# Recognizing a strand edge and an acidic helix on a DUF1902 protein

The site considered here, on a bacterial DUF1902 domain-containing protein, posed a problem of mixed chemistry. Strands and loops offered nonpolar side chains and exposed backbone, while an adjoining helix set a leucine among carboxylates. An 87-residue minibinder had to cover this surface while compensating any polar groups it took out of water.

Target sequence: MKKTINFTISKDNIYYFAVCTDFPIVTQAKTLDELAYNIKEATELHFDGENLTELGLSSNPRIRVSLLIQ

Starting binder: NDDDKLFKISYEFSEKRDGDKITQALTINATDKKTGKVIRLVLELTASLKGGEKEKEKRERRERQFERYKENPEKIAFILAKQLLSQ

Predicted complex (target, then binder):
């Protein structure tokens, strides 16, 4: 049972992009503050009306975000 | 554009109404140029046309998310396809 929902962040010249590792959730924003808001919103929209336990999630999973610096 | 070199991508936005519900969808077909593997993905957001203020707020949030997809449809499709193919 997963207790976290994980995103990885990438950036092009204009946008930060976040993609979830375990579910088909993706979003973008021009700033990291906006991206954090959009990640929360996209995650909530994806699971709205869903039974989280049937999807392999705990009842109140945390969002974890990883940035790859190269 | 390095994204175009990894996948051949087509996408289509659509909208349908089923009673009191409107569903907006982004349909993605991605072909991995290296392997020839084809993936079809559908991002759907459904909103209810009925309900009080709480349901209206949910509808507006869904509409905003779908408008974000419209800002960068090929990039969104590429990122999602790349993530799902790596699994």
């Amino acid at each position: 049972m997963k207790k976290t929902i994980n995103f990885t962040i990438s950036k092009d010249n204009i946008y930060y992009f976040a993609v979830c590792t375990d579910f088909p959730i993706v979003t973008q924003a021009k700033t990291l503050d906006e991206l954090a808001y959009n990640i929360k919103e996209a995650t909530e929209l994806h699971f709205d009306g869903e039974n989280l336990t049937e999807l392999g999630l705990s009842s109140n999973p945390r969002i974890r975000v990883s940035l790859l610096i190269q | 554009n390095d994204d175009d070199k990894l996948f051949k991508i087509s996408y289509e936005f659509s909208e349908k109404r089923d009673g009191d519900k409107i569903t907006q969808a982004l349909t993605i077909n991605a072909t991995d140029k290296k392997t020839g593997k084809v993936i079809r993905l559908v991002l759907e957001l459904t909103a209810s046309l009925k309900g009080g203020e709480k349901e209206k707020e949910k509808r507006e949030r869904r509409e905003r998310q779908f408008e974000r997809y419209k800002e960068n449809p090929e990039k969104i499709a590429f990122i999602l396809a790349k993530q799902l193919l790596s699994q």

All structures were computed, and every change in binding reflects a model's assessment of the predicted interface, with nothing measured. Each candidate was made from the best design so far, called the parent, and compared with it.

## The first helix and the acidic patch

The first candidate combined Arg61Phe and Arg62Leu in the binder's first helix. Both arginines had rested on target Leu45, with Arg61 forming salt bridges to target Glu41 and Glu44, and Arg62 to Asp48. Predicted affinity appeared far lower than the parent's. No reliable bound arrangement emerged, perhaps because two positive charges had left an acidic neighborhood.

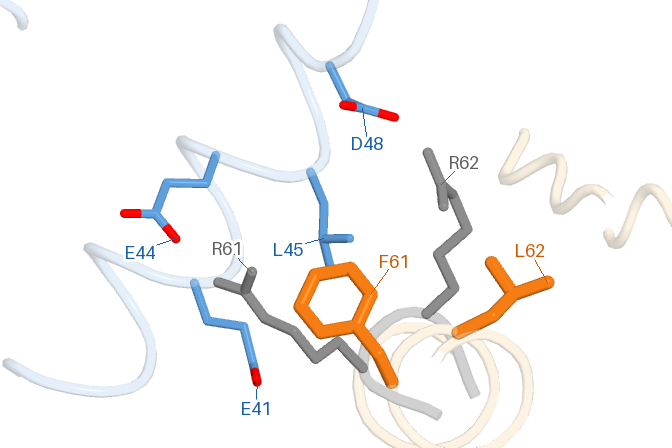
Arg61Phe and Arg62Leu are overlaid on the parent's pose, with old side chains gray, new ones orange, and target Glu41, Glu44, Leu45 and Asp48 blue. In every panel, a dashed line is a polar contact in that particular model; the text follows the consensus of the predictions, so the two can differ.

Arg62Ile removed the bridge to target Asp48, while Asn72Gln lengthened a binder loop residue that lay against target Tyr15. Versus the parent, this candidate was predicted to be much the weaker binder. It could not be placed with confidence, and either replacement might have been responsible.

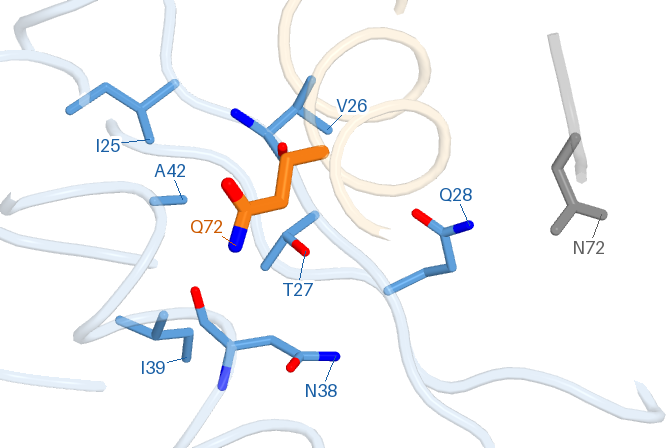
Asn72Gln is overlaid on the parent's pose, with target Val26, Gln28 and Asn38.

Gln65His and Glu71Met came next. Binder Gln65 had hydrogen-bonded to the backbone of target Val26 and touched Leu45, while binder Glu71 had grazed target Tyr15 and Gln28. The model judged the pair essentially inconsequential, and the parent stayed. His65 met target Ala42 and Leu45, and Met71 met Tyr15, so added packing may have offset the lost hydrogen bond.

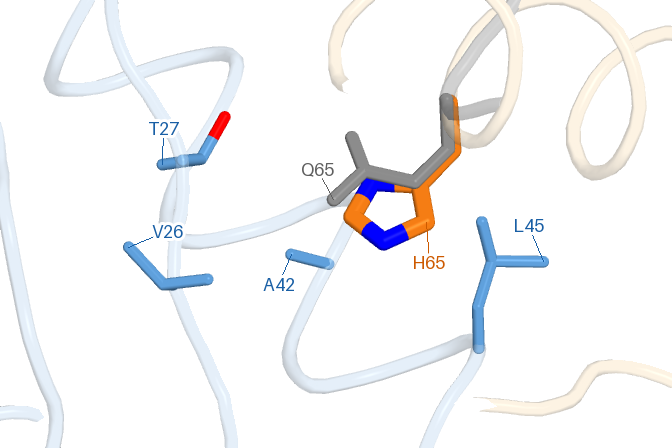
Gln65His is shown with target Val26, Thr27, Ala42 and Leu45.

Lys58Tyr and Arg62Val replaced both binder residues that bridged to target Asp48. In predicted binding, the advantage went to the parent by a wide margin. No dependable complex formed, plausibly because that carboxylate had lost both partners.

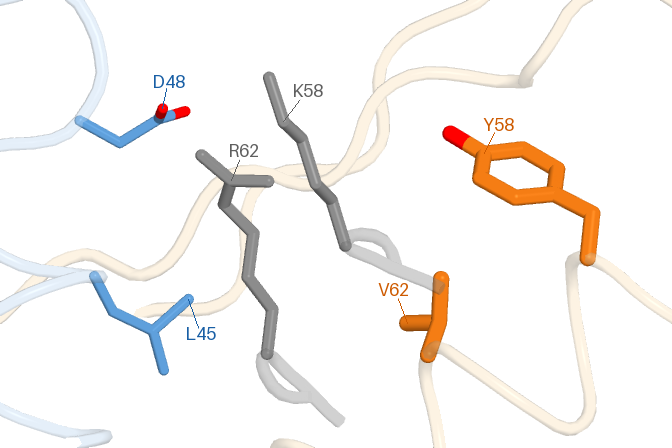
Lys58Tyr and Arg62Val are overlaid on the parent's pose beside target Leu45 and Asp48.

## The second helix and the target's strands

Ile79Leu and Leu84Arg altered the binder's second helix, where Ile79 had lain on target Phe17 and Val19 and Leu84 had made no lasting contact. Computed affinity turned out higher, and this candidate became the parent. Leu79 kept both contacts, Arg84 hydrogen-bonded to the backbone of target Phe23, and binder Glu71 gained a bond to target Gln28. Arginine's long reach toward backbone carbonyls offered a likely explanation, although neither replacement was tested alone.

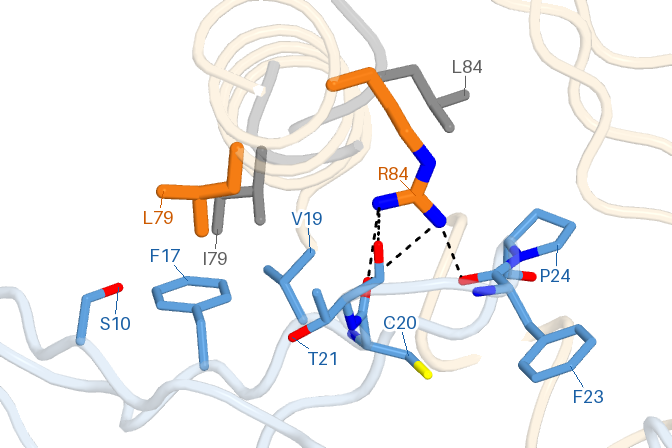
Ile79Leu and Leu84Arg are shown with target Phe17, Val19 and Phe23.

Arg61Tyr changed the partner of target Glu41, Glu44 and Leu45, and Lys75Leu changed a residue lying on target Phe17. Modelled affinity seemed far below the parent's. With no trustworthy placement, contacts could not explain the drop, though the binder had again shed two positive charges.

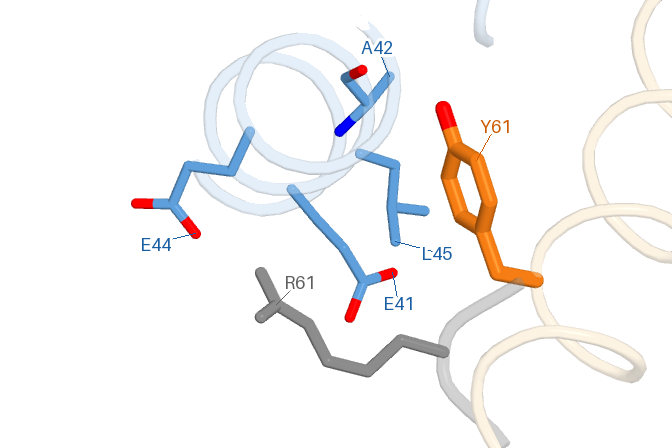
Arg61Tyr is overlaid on the parent's pose near target Glu41, Glu44 and Leu45.

Tyr69Glu and Lys75Ile replaced a ring that brushed target Val26 and the lysine on target Phe17. Against the parent, this was expected to be a far weaker binder. Its position on the target was uncertain; a carboxylate near nonpolar Val26 and the missing lysine were both possible causes.

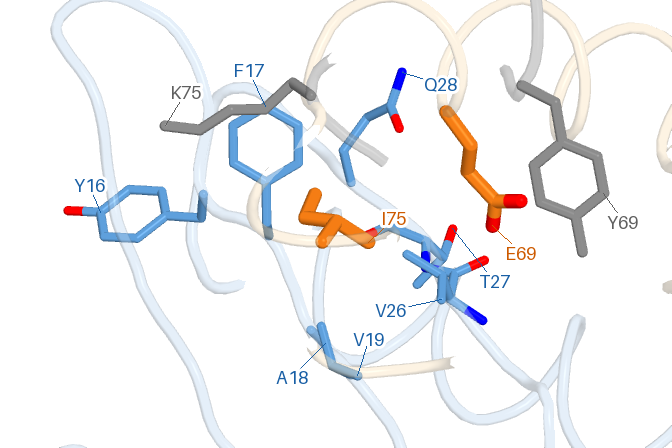
Tyr69Glu and Lys75Ile are overlaid on the parent's pose, with target Phe17 and Val26.

Leu80Glu and Arg84Val changed a leucine seated on target Val26 and the arginine bonded to target Phe23. The computed verdict was strongly detrimental. No convincing complex remained, perhaps because the pair put charge into a nonpolar contact while removing a hydrogen-bond donor.

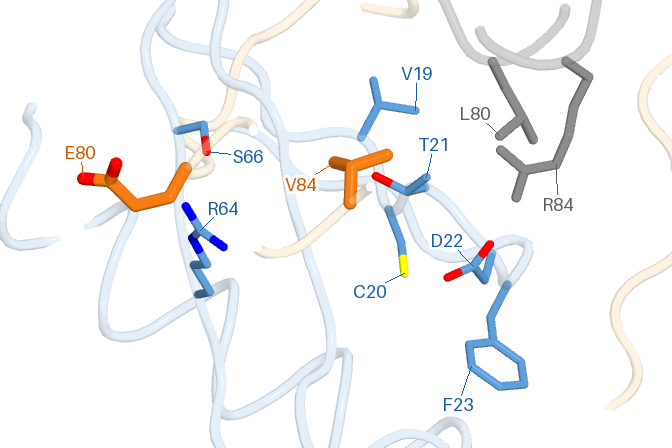
Leu80Glu and Arg84Val are overlaid on the parent's pose, with target Val19 through Phe23.

Lys75Val and Gln83Tyr altered the residues covering target Phe17 and Val19, respectively. The predicted advantage lay heavily with the parent. The candidate found no reliable orientation; valine's poor fit to helices, the lost charge or tyrosine's bulk could each have contributed.

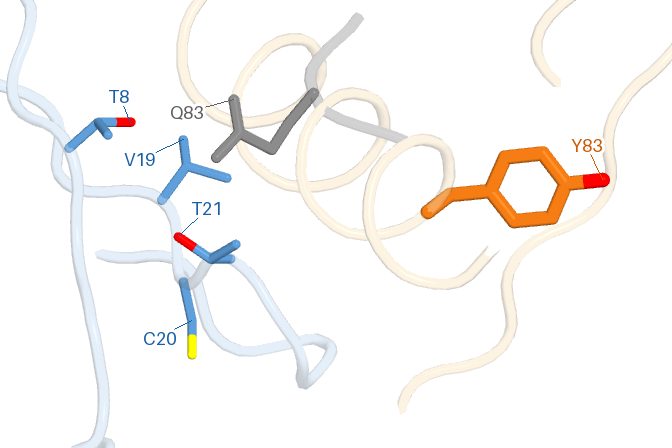
Gln83Tyr is overlaid on the parent's pose near target Thr8, Val19 and Thr21.

Tyr69Leu replaced the ring skimming target Val26, and Gln87Tyr replaced the terminal residue bonded to the backbone of target Thr21. Predicted affinity turned out about unchanged, so neither was kept. Leu69 settled against Val26, whereas Tyr87 held no steady contact, suggesting a trade of hydrogen bonding for packing.

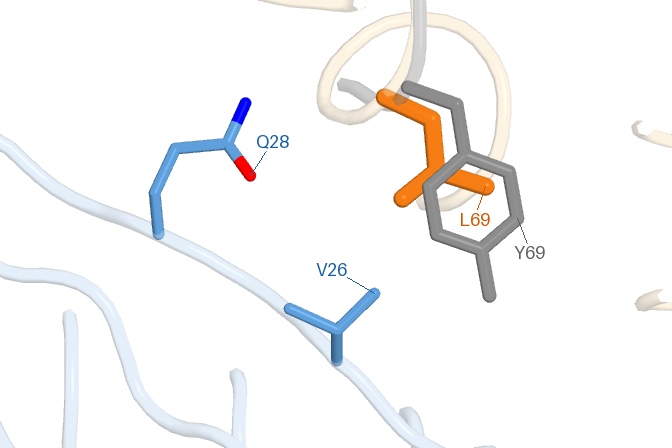
Tyr69Leu is shown with target Val26 and Gln28.

## Around the target's Leu45

Arg61Asn alone shortened the side chain that touched target Leu45 and bridged to Glu41 and Glu44. Computed affinity appeared much the same, and the parent was retained. Asn61 lay against target Glu41 and hydrogen-bonded to its backbone. The salt bridges from position 61 thus seemed dispensable.

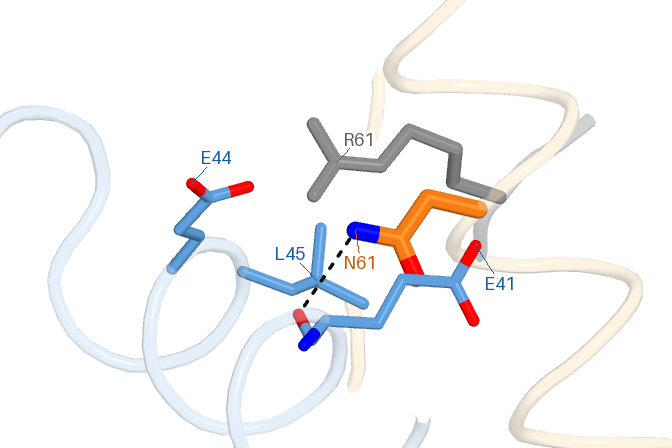
Arg61Asn is shown with target Glu41, Glu44 and Leu45.

Arg61Lys changed that same bridging arginine, while Lys75Phe changed the lysine on target Phe17. Versus the parent, the candidate was modelled as much the weaker binder. It had no well-defined placement. Since position 61 kept its charge and had tolerated asparagine, suspicion fell on the loss of Lys75, common to four poor candidates but never isolated.

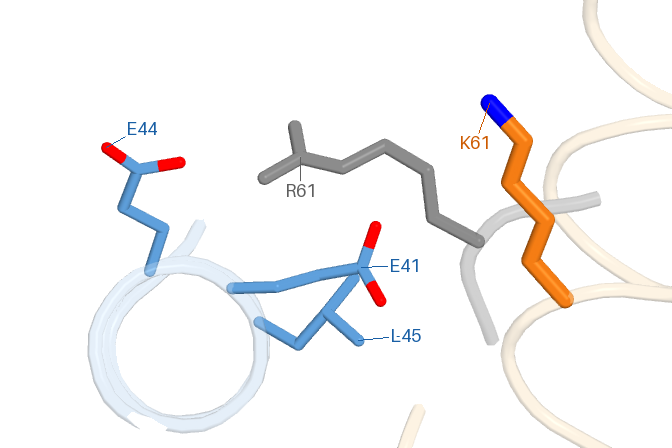
Arg61Lys is overlaid on the parent's pose near target Glu41, Glu44 and Leu45.

Arg62Lys exchanged one cation for another at the contact with target Leu45 and Asp48. The predicted verdict was beneficial, and the replacement was carried forward. Lys62 preserved the Leu45 contact and the salt bridge, and also packed against Asp48. Binder Gln65 and Tyr69 gained contacts with target Ala42 and Val26, respectively, so the slimmer cation may have allowed closer seating.

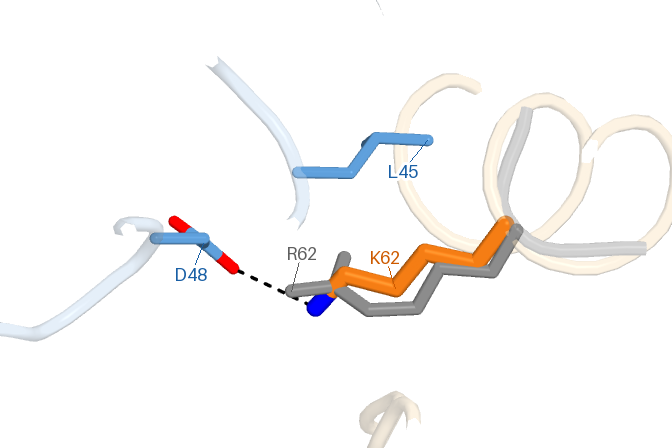
Arg62Lys is shown with target Leu45 and Asp48.

Leu41Glu changed a binder strand residue with no regular target contact, and Arg61Val replaced the arginine spanning target Glu41, Glu44 and Leu45. The advantage in computed binding went to the candidate, which became the parent. Val61 packed against target Glu41 and Leu45, while the binder's new Glu41 only grazed target Pro24. Binder Glu71 gained a hydrogen bond to target Tyr15, and Arg84 one to the backbone of target Cys20. A compact residue at 61 may have eased this adjustment, but the two replacements could not be separated.

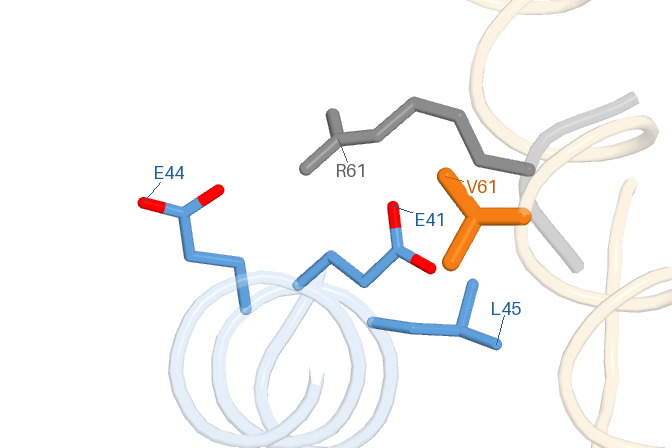
Arg61Val is shown with target Glu41, Glu44 and Leu45.

## The center and rims of the interface

Tyr69Val shrank the binder residue that lightly touched target Val26. Predicted affinity turned out far lower. Val69 made no stable target contact, and binder Gln87 lost its packing on target Thr21. Because leucine had been tolerated in a paired replacement, the short, β-branched valine may have filled the space or supported the helix less well.

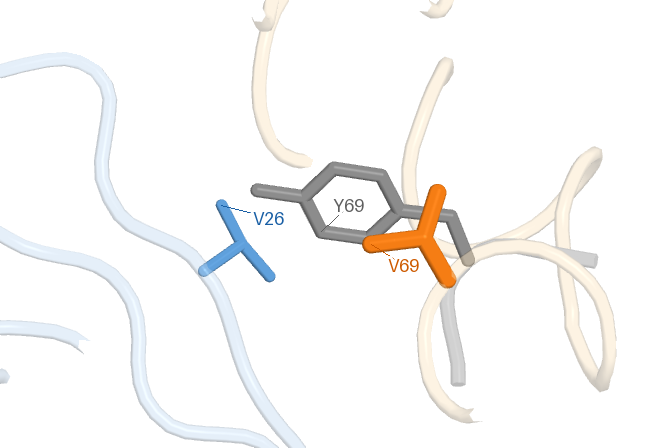
Tyr69Val is shown with target Val26.

Lys58Asn and Arg64His replaced the binder's salt-bridge partners for target Asp48 and Glu41, respectively. Modelled affinity seemed much lower than the parent's. Asn58 still hydrogen-bonded to Asp48, but His64 had no lasting contact. Losing two ion pairs was the likely cost, though their shares were unknown.

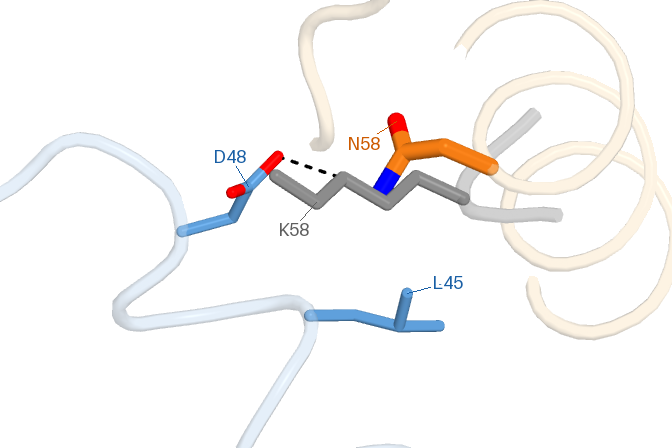
Lys58Asn is shown with target Leu45 and Asp48.

Lys62Tyr replaced a lysine that, in this parent, only brushed target Leu45. Of the two designs, the candidate was predicted to be the weaker binder. Tyr62 touched Leu45 just as lightly, while binder Gln87 lost its hold on target Thr21. Local contacts explained little, but lysine may have supplied longer-range attraction to the acidic patch.

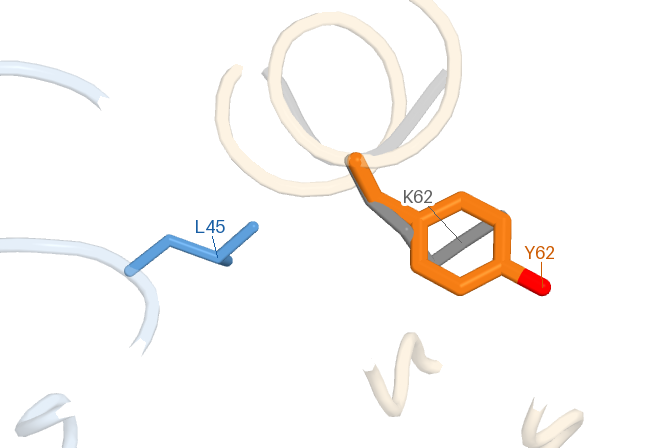
Lys62Tyr is shown with target Leu45.

Asn72Glu and Gln83Leu changed the loop residue nestled against target Tyr15, Phe17 and Gln28 and the helix residue on target Val19. The model's verdict was severely detrimental. Leu83 still met Val19, and Glu72 kept both aromatic contacts but lay close to target Asp12. Repulsion between those carboxylates was a plausible cause, alongside hydrogen bonds lost elsewhere to target Gln28 and Thr21.

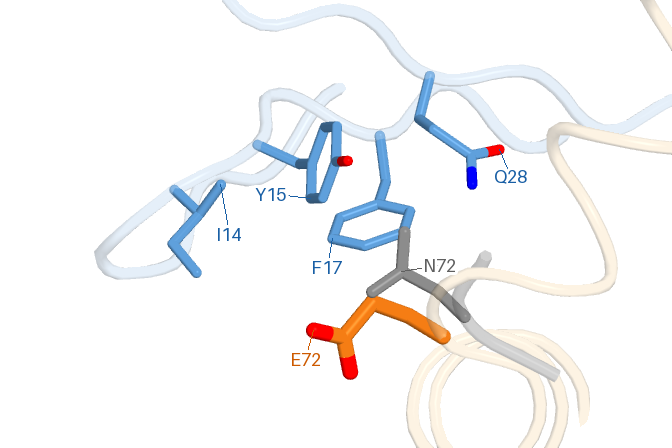
Asn72Glu is shown with target Tyr15, Phe17 and Gln28.

## The interface as a whole

The best design carried Leu41Glu, Arg61Val, Arg62Lys, Ile79Leu and Leu84Arg. Its interface was modelled with confidence, and its predicted binding was far better than that of the starting binder.

Final binder: NDDDKLFKISYEFSEKRDGDKITQALTINATDKKTGKVIREVLELTASLKGGEKEKEKREVKERQFERYKENPEKIAFLLAKQRLSQ

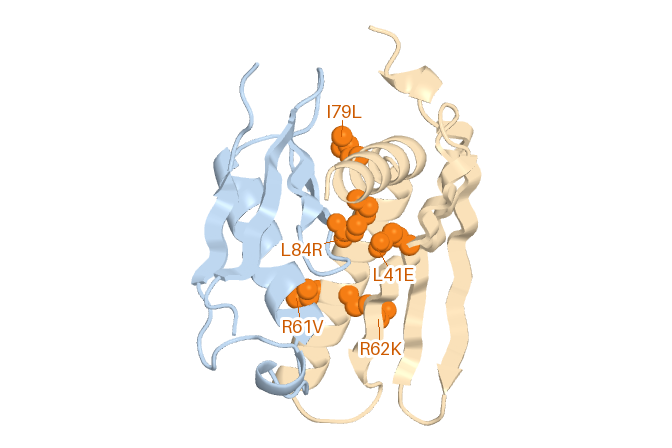
The final complex is shown with the target pale blue, the binder pale orange, and side chains that differ from the start as orange spheres.

Opposite the target's acidic patch, the predictions favored cations at binder positions 58, 62 and 64, with lysine preferred to arginine at 62. Position 61 needed no charge, and a compact valine served there.

Over the target's strands, the favored design placed binder Leu43, Ile76 and Leu80 on target Val26, and Lys75 and Leu79 on target Phe17. Tyrosine or leucine suited binder position 69. Hydrogen bonds surrounded this packing: binder Gln65, Arg84 and Gln87 engaged the target's backbone, while Arg68 linked target Gln28, Asn38 and Glu41.

The predictions disfavored valine at binder position 69 and tyrosine at 62. On the less certain evidence of paired replacements, they also argued against nonpolar residues at 62 or 75, carboxylates at 69, 72 or 80, and giving up the charges at 58 and 64 together.